Client: The target is a bacterial 4Fe-4S ferredoxin-type domain-containing protein.

Target sequence: MSNEIVEVDFQLPAIKVINHLCKGCGLCIEHCPKNCIEFSGKFNQLGYDYAQYNGEGCTGCSICFYACPEPGAIEVYKKVKGE

Starting minibinder: SPITVAMPVNRGGRKIYIIIRDDENNIVILRQITEEEFYNFVDDPEEAERRARRVIAKEGIPFPQ

Structure prediction before any mutation:
């Protein structure tokens, strides 16, 4: 019950696209230096082909976060030194 | 204990607002929020920015410019 470790042992760094907030502009894909973001080929409830993370290659640089014009549509995850 | 800080960031001549949450698993989560969300979260923007920059520096987070 007190286990606070969740499924965050997938590869980090990583990014997450919040599908319903993405409007498919493609800026995150264009600016990712590791080319680890792609169009999903799927459509959210607003009809946009949302972007998605490929699952590998992210360095945590946050360029995609700053490129995205939609508030909250991209989150960046990275592991820091534990304390 | 998770920490949550928020600050404005200059993005190519435009101001955006970010929130940084350090959860209990030593994972930092960086999110953009709206100006409205920022001011609903923050009482004193200058103090909030000072706090956020101290957290960023202490944790070695290369998120803001």
């Amino acid at each position: 019950m007190s286990n606070e470790i969740v499924e965050v042992d997938f590869q980090l760094p990583a990014i997450k696209v919040i599908n319903h907030l993405c409007k498919g502009c493609g800026l995150c894909i264009e600016h990712c230096p590791k080319n680890c973001i792609e169009f999903s080929g799927k459509f959210n409830q607003l009809g946009y082909d949302y972007a998605q993370y490929n699952g590998e290659g992210c360095t945590g640089c946050s360029i995609c976060f700053y490129a995205c014009p939609e508030p909250g549509a991209i989150e960046v995850y990275k592991k820091v030194k534990g304390e | 204990s998770p920490i949550t800080v928020a600050m404005p960031v200059n993005r190519g001549g435009r101001k955006i607002y970010i929130i940084i949450r350090d959860d209990e698993n030593n994972i930092v989560i960086l999110r953009q929020i709206t100006e409205e969300e920022f001011y609903n979260f923050v009482d004193d923007p200058e103090e909030a920015e000072r706090r956020a920059r101290r957290v960023i520096a202490k944790e070695g987070i290369p998120f803001p410019q």

Consultant: Every structure and binding outcome here comes from computation rather than experiment.

Client: The first step is p.Ile16Met + p.Ile27Tyr. Binder Ile16 has no steady contact, while Ile27 rests against target Val8, Leu12 and Tyr77. What happens?

Consultant: Computed binding goes down, so the starting design stays. No reliable complex is predicted. Tyrosine may be too bulky for that nonpolar patch, though either substitution could be responsible.

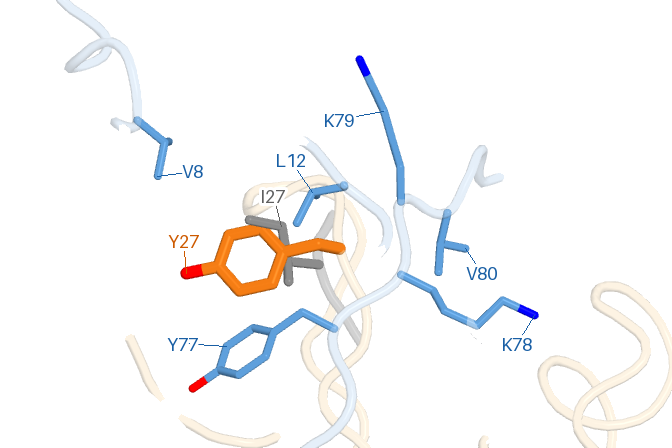
The p.Ile27Tyr site, with the old side chain gray, the new one orange and target residues, including Val8, Leu12 and Tyr77, blue. These views use one predicted model apiece and draw its polar contacts as dashes; the text counts only contacts that most of the models share.

Client: What about p.Arg11Gln + p.Ile29Tyr? Binder Arg11 lies against target Tyr66, and Ile29 against target Tyr77.

Consultant: Computed binding drops sharply, and both are discarded. The binder cannot be placed with confidence. Perhaps a ring at 29 crowds Tyr77, but its effect isn't isolated.

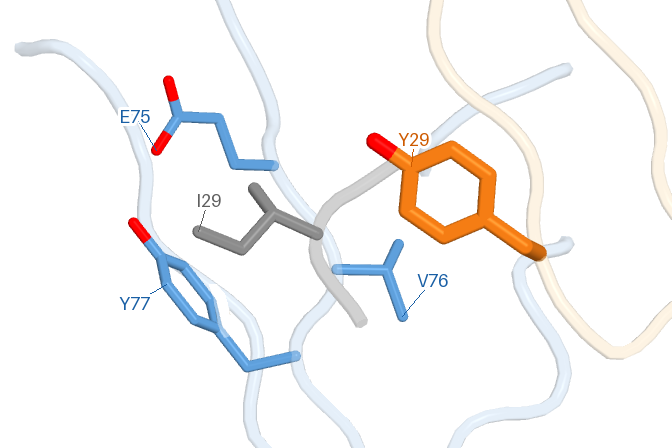
The p.Ile29Tyr variant overlaid on the earlier pose, beside target Glu75, Val76 and Tyr77.

Client: And p.Ile27Tyr + p.Pro64Arg? Ile27 meets that same patch, and the binder's loop residue Pro64 just grazes target Tyr66.

Consultant: The pair lowers computed binding, so the start still stands. The pose is again uncertain. Two setbacks sharing Tyr27 cast suspicion on it, without proof.

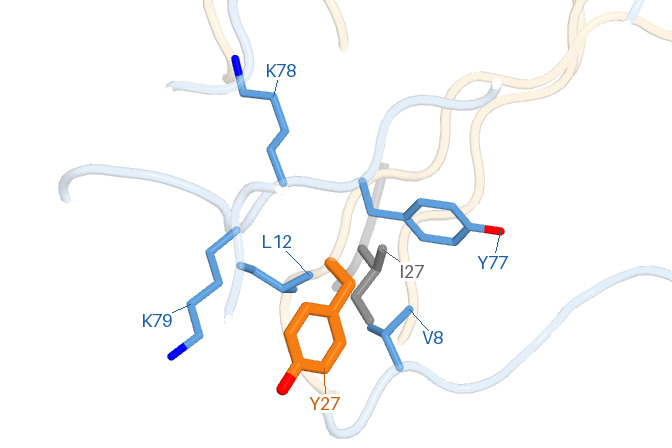
A view of p.Ile27Tyr with target Val8, Leu12 and Tyr77.

Client: Next is p.Ile29Val + p.Glu59Tyr. Ile29 contacts target Tyr77, and Glu59, in the binder's second helix, hardly reaches target Val80.

Consultant: Computed binding goes up, making this the best design so far. Val29 keeps the Tyr77 contact, and Tyr59 now packs against Val80. Valine suits strands and tyrosine offers more nonpolar surface, so either may help.

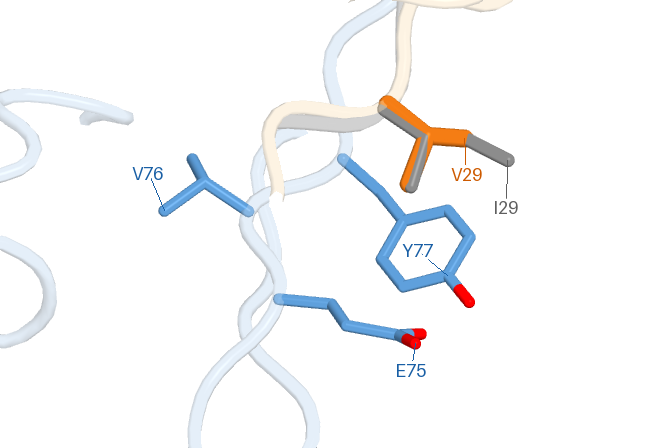
The p.Ile29Val substitution beside target Glu75, Val76 and Tyr77.

Client: Building on that, what does p.Arg11Val do? The arginine, in the binder's first strand, leans on target Tyr66.

Consultant: It raises computed binding and is carried forward. Val11 still touches Tyr66, and binder Arg14 gains a hydrogen bond to the backbone of target Cys68. A compact, beta-branched residue probably steadies the strand while covering the ring.

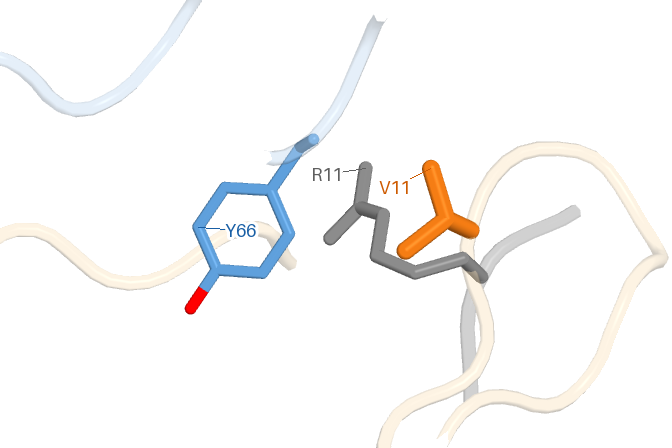
A close-up of p.Arg11Val and target Tyr66.

Client: How about p.Lys58Tyr? This lysine in the binder's second helix only brushes target Glu83.

Consultant: Computed binding is about the same, so lysine stays. The tyrosine finds no lasting partner, which may explain why it adds nothing.

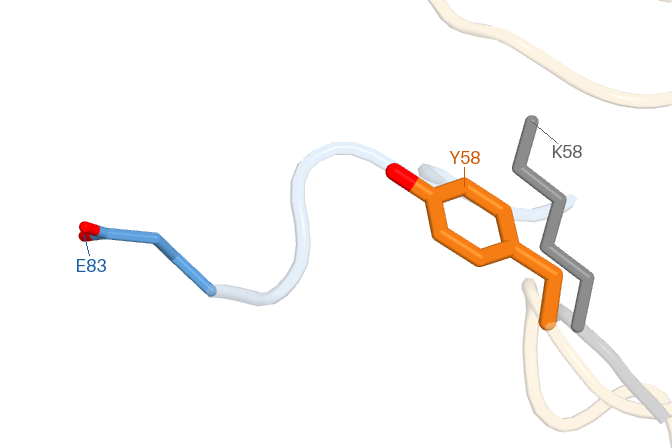
The p.Lys58Tyr site with target Glu83.

Client: Then comes p.Ile18Met + p.Leu30Pro. Both binder residues touch target Phe65; Leu30 also contacts Tyr66 and Val76, and pairs with Val76 through a backbone hydrogen bond.

Consultant: There is a steep fall in computed binding, and neither is kept. No dependable pose emerges. Proline lacks the amide hydrogen used in strand pairing, making it the likelier culprit, though methionine may contribute.

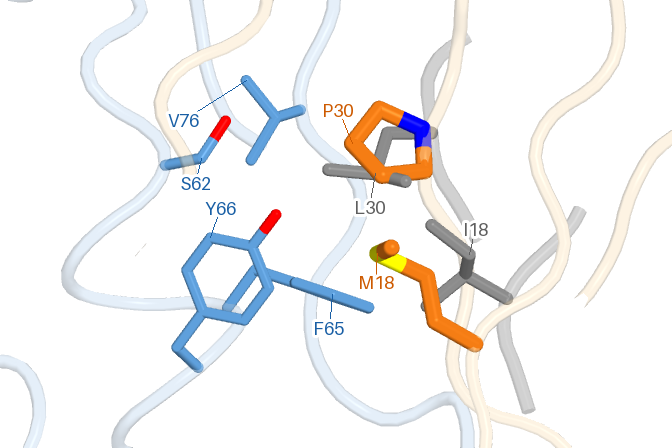
The p.Ile18Met + p.Leu30Pro pair with target Ser62, Phe65, Tyr66 and Val76.

Client: What of p.Pro62Asp, where the binder's loop sits against target Cys61?

Consultant: Computed binding holds level, and proline remains. Aspartate also touches Cys61. Binder Arg14 loses its bond to target Cys68, and Leu30 its contact with target Tyr66, suggesting that neither interaction is essential.

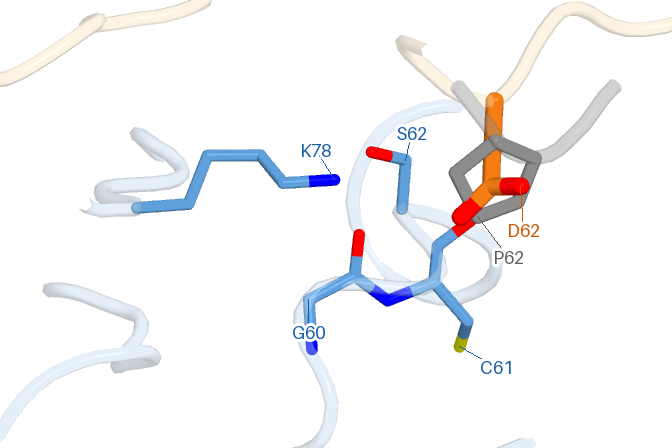
A view of p.Pro62Asp near target Gly60, Cys61, Ser62 and Lys78.

Client: And p.Arg14Gln + p.Val29Arg? Binder Arg14 hydrogen-bonds to the target backbone at Tyr66 and Cys68, while Val29 meets target Tyr77.

Consultant: Computed binding goes far down, so the pair is dropped. Without a trustworthy pose, the cause is open: glutamine may miss those bonds, or a long, charged residue may fit poorly at 29.

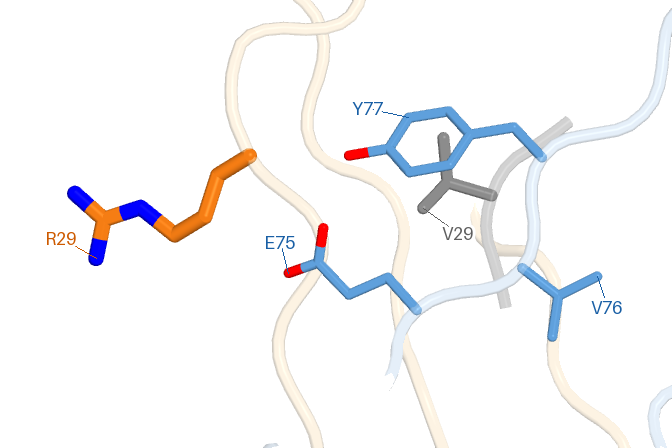
The p.Val29Arg variant overlaid on the earlier pose, beside target Glu75, Val76 and Tyr77.

Client: The next step is p.Val28Ile. Binder Val28 pairs its backbone with target Lys78 and touches Val80.

Consultant: Computed binding barely moves, and isoleucine isn't adopted. It preserves both interactions, while binder Ile27 picks up target Val8. The extra carbon seems to offer little.

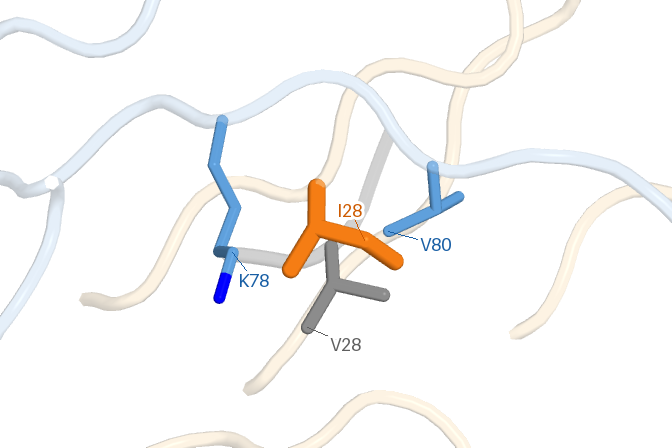
The p.Val28Ile substitution beside target Lys78 and Val80.

Client: What about p.Ile27Gln + p.Gln32Ala? Binder Ile27 currently contacts target Leu12, and Gln32 lies against target Phe65 and Pro71.

Consultant: Together they take computed binding down and are set aside. Both new residues keep those partners, but binder Asn26 stops packing against target Val80. A polar residue at 27 or a shorter one at 32 may cover the nonpolar surface less well.

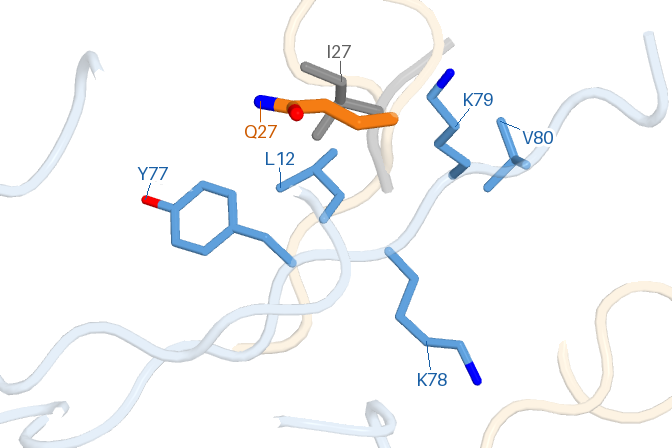
A close-up of p.Ile27Gln with target Leu12, Tyr77 and Val80.

Client: And p.Ile27Trp + p.Val29Leu, at the binder positions touching target Leu12 and Tyr77, respectively?

Consultant: Computed binding falls heavily, and both are rejected. The prediction settles on no clear arrangement. Tryptophan may be oversized, and both substitutions remove beta-branching that could support the strand.

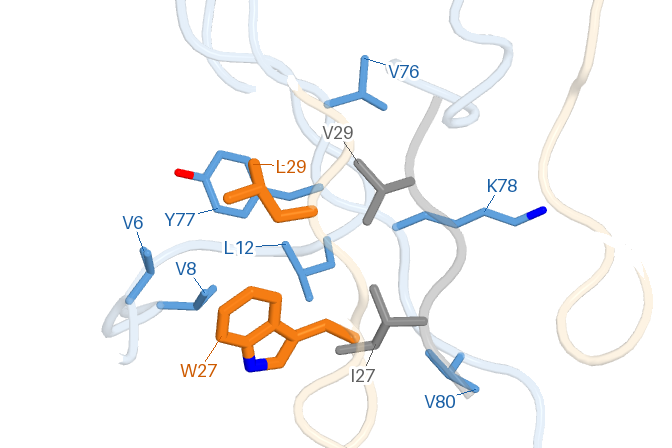
The p.Ile27Trp + p.Val29Leu pair near target Val8, Leu12, Val76 and Tyr77.

Client: How does p.Tyr59Trp + p.Pro64Phe fare? Binder Tyr59 contacts target Val80 and hydrogen-bonds through its backbone to Lys78; binder Pro64 now rests on target Tyr66.

Consultant: Computed binding is essentially unchanged, so neither is taken up. Those interactions persist, although binder Leu30 loses Tyr66. Larger rings apparently bring no net benefit here.

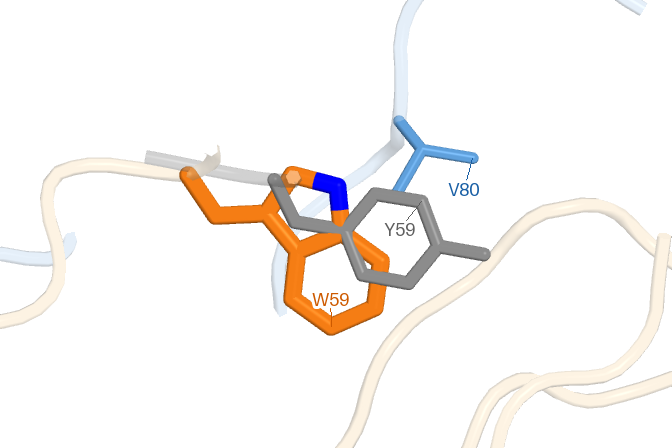
The p.Tyr59Trp site with target Val80.

Client: Next, p.Asn25Glu + p.Leu30Tyr. Binder Asn25 skims target Lys79, while Leu30 sits among target Phe65, Tyr66 and Val76, its backbone partner.

Consultant: A large drop in computed binding rules the pair out. The modelled placement is unreliable. Tyrosine might overfill leucine's space and disturb the pairing, but glutamate could also matter.

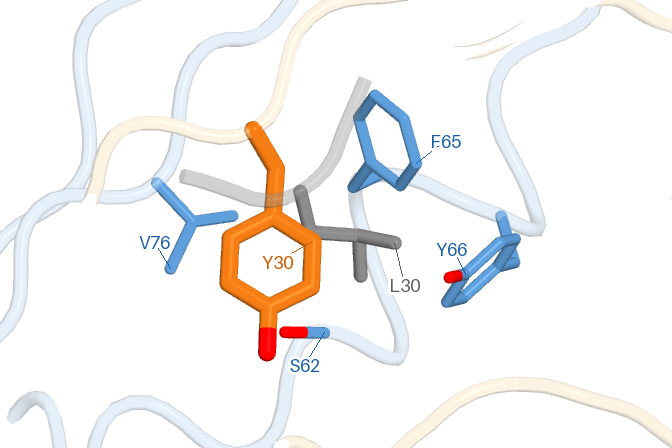
A view of p.Leu30Tyr with target Ser62, Phe65, Tyr66 and Val76.

Client: What does p.Gln32His do alone, where the binder meets target Phe65 and Pro71?

Consultant: Computed binding goes down, so glutamine stays. Histidine keeps both contacts and adds a hydrogen bond to the Phe65 backbone, but binder Gly60 loses its backbone bond to target Lys78. The ring may shift the binder, trading a local gain for a loss elsewhere.

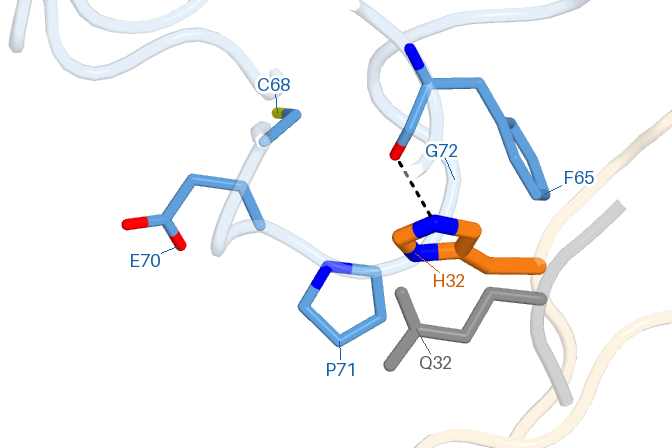
The p.Gln32His substitution near target Phe65, Cys68 and Pro71.

Client: And p.Val28Ala + p.Phe63Ile? Binder Val28 pairs with target Lys78 and touches Val80; binder Phe63 makes only glancing contact with target Tyr66.

Consultant: Computed binding goes up substantially, and this becomes the best design so far. Ala28 keeps the backbone bond but releases Val80, and Ile63 still only grazes Tyr66. Binder Lys58 now packs against Val80 and pairs its backbone with target Lys81, while Tyr59 gains packing against target Lys78. The Arg14 bond to Cys68 and the Leu30 contact with Tyr66 disappear. Alanine may make room for the binder's helix to approach, though the two substitutions cannot be separated.

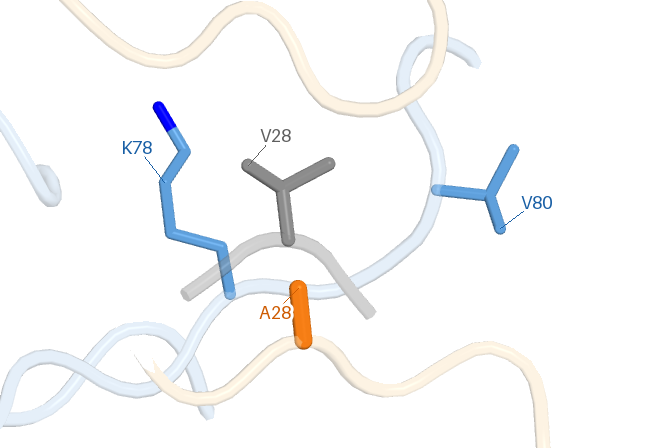
A close-up of p.Val28Ala with target Lys78 and Val80.

Client: From there, what about p.Lys58Met + p.Ile61Val? Lys58 holds target Val80 and Lys81, and binder Ile61 scarcely meets target Lys78.

Consultant: Computed binding declines, and neither is retained. Met58 has no steady contact, and binder Tyr59 comes away from target Lys78 and Lys79. Lysine may now help seat the helix, though Val61 could share the blame.

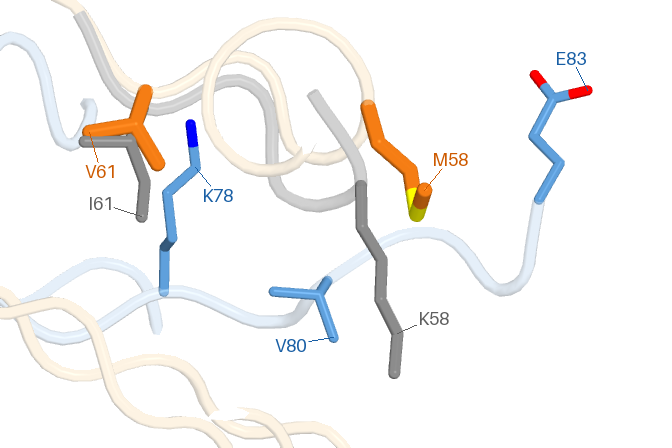
The p.Lys58Met + p.Ile61Val pair with target Lys78, Val80 and Glu83.

Client: Then p.Arg31Asn + p.Gln32Leu? Binder Arg31 packs against target Glu75 and forms a salt bridge with it; Gln32 contacts target Phe65 and Pro71.

Consultant: This step sends computed binding far down and is discarded. Asn31 still touches Glu75, with a hydrogen bond replacing the salt bridge. Leu32 keeps glutamine's partners, while binder Tyr59 loses target Lys78. The missing charge pair is a plausible cause, though not an isolated one.

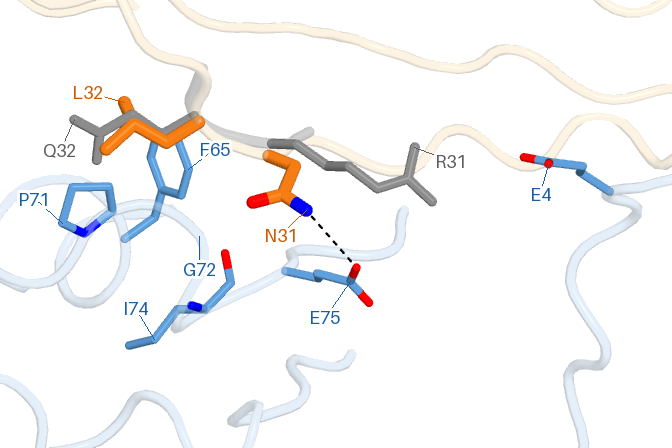
A view of p.Arg31Asn + p.Gln32Leu near target Phe65, Pro71 and Glu75.

Client: And p.Val9Ile + p.Lys58Val? Binder Val9 lightly brushes target Tyr66, while Lys58 engages target Val80 and Lys81.

Consultant: Computed binding goes down sharply, so both are left out. Ile9 packs against Tyr66 and binder Ile27 gains target Tyr77, but Val58 makes no stable contact and Tyr59 loses target Lys78 and Lys79. Valine is a poor helix former, and a loosened helix may outweigh the gains.

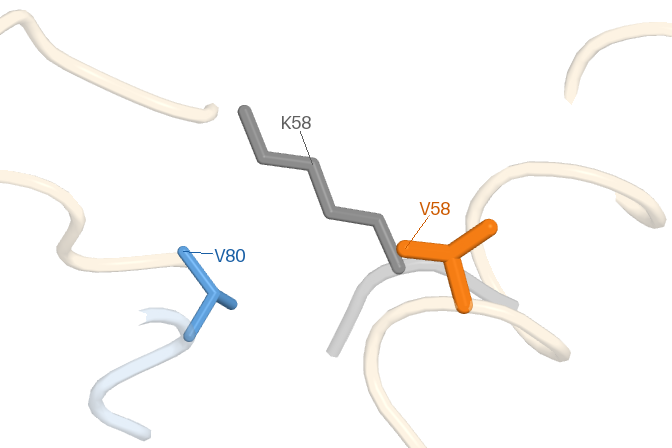
The p.Lys58Val site with target Val80.

Client: Which design is best overall?

Consultant: The one carrying p.Arg11Val + p.Val28Ala + p.Ile29Val + p.Glu59Tyr + p.Phe63Ile. Its computed binding is far above the start's, and its interface is confidently predicted.

Its sequence: SPITVAMPVNVGGRKIYIIIRDDENNIAVLRQITEEEFYNFVDDPEEAERRARRVIAKYGIPIPQ

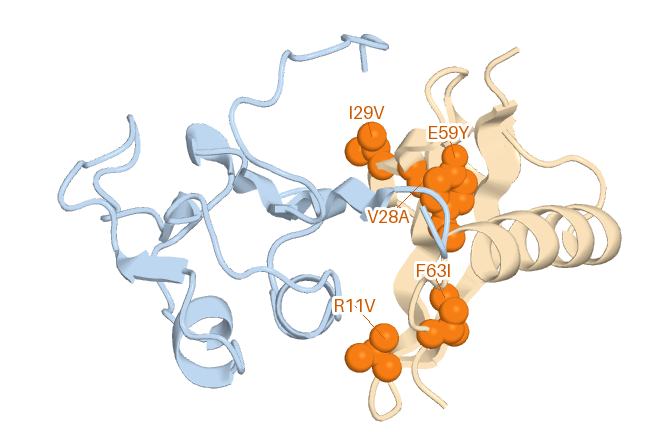
The whole final complex, with the target pale blue, the binder pale orange and side chains that differ from the start as orange spheres.

Client: So what does this target want from a binder?

Consultant: The predictions favor a binder strand whose backbone at 26, 28 and 30 pairs with target Val80, Lys78 and Val76. Along it, they prefer beta-branched Ile27 and Val29 against target Leu12 and Tyr77, a small residue at 28, Leu30 against target Phe65 and Val76, a positive Arg31 opposite target Glu75, and Gln32 beside target Pro71.

Around that strand, binder Ile18 covers target Phe65, and Val11, Ile16 and Pro64 offer nonpolar surface to target Tyr66, whose backbone bonds with binder Arg14. The binder's helix brings Lys58 and an aromatic residue at 59 to target Val80.

The predictions argue against histidine at 32. They also disfavor aromatics or glutamine at 27, tyrosine, arginine or leucine at 29, proline or tyrosine at 30, losing the charge at 31, and replacing Lys58 once it engages the target, although those cautions all rest on paired substitutions.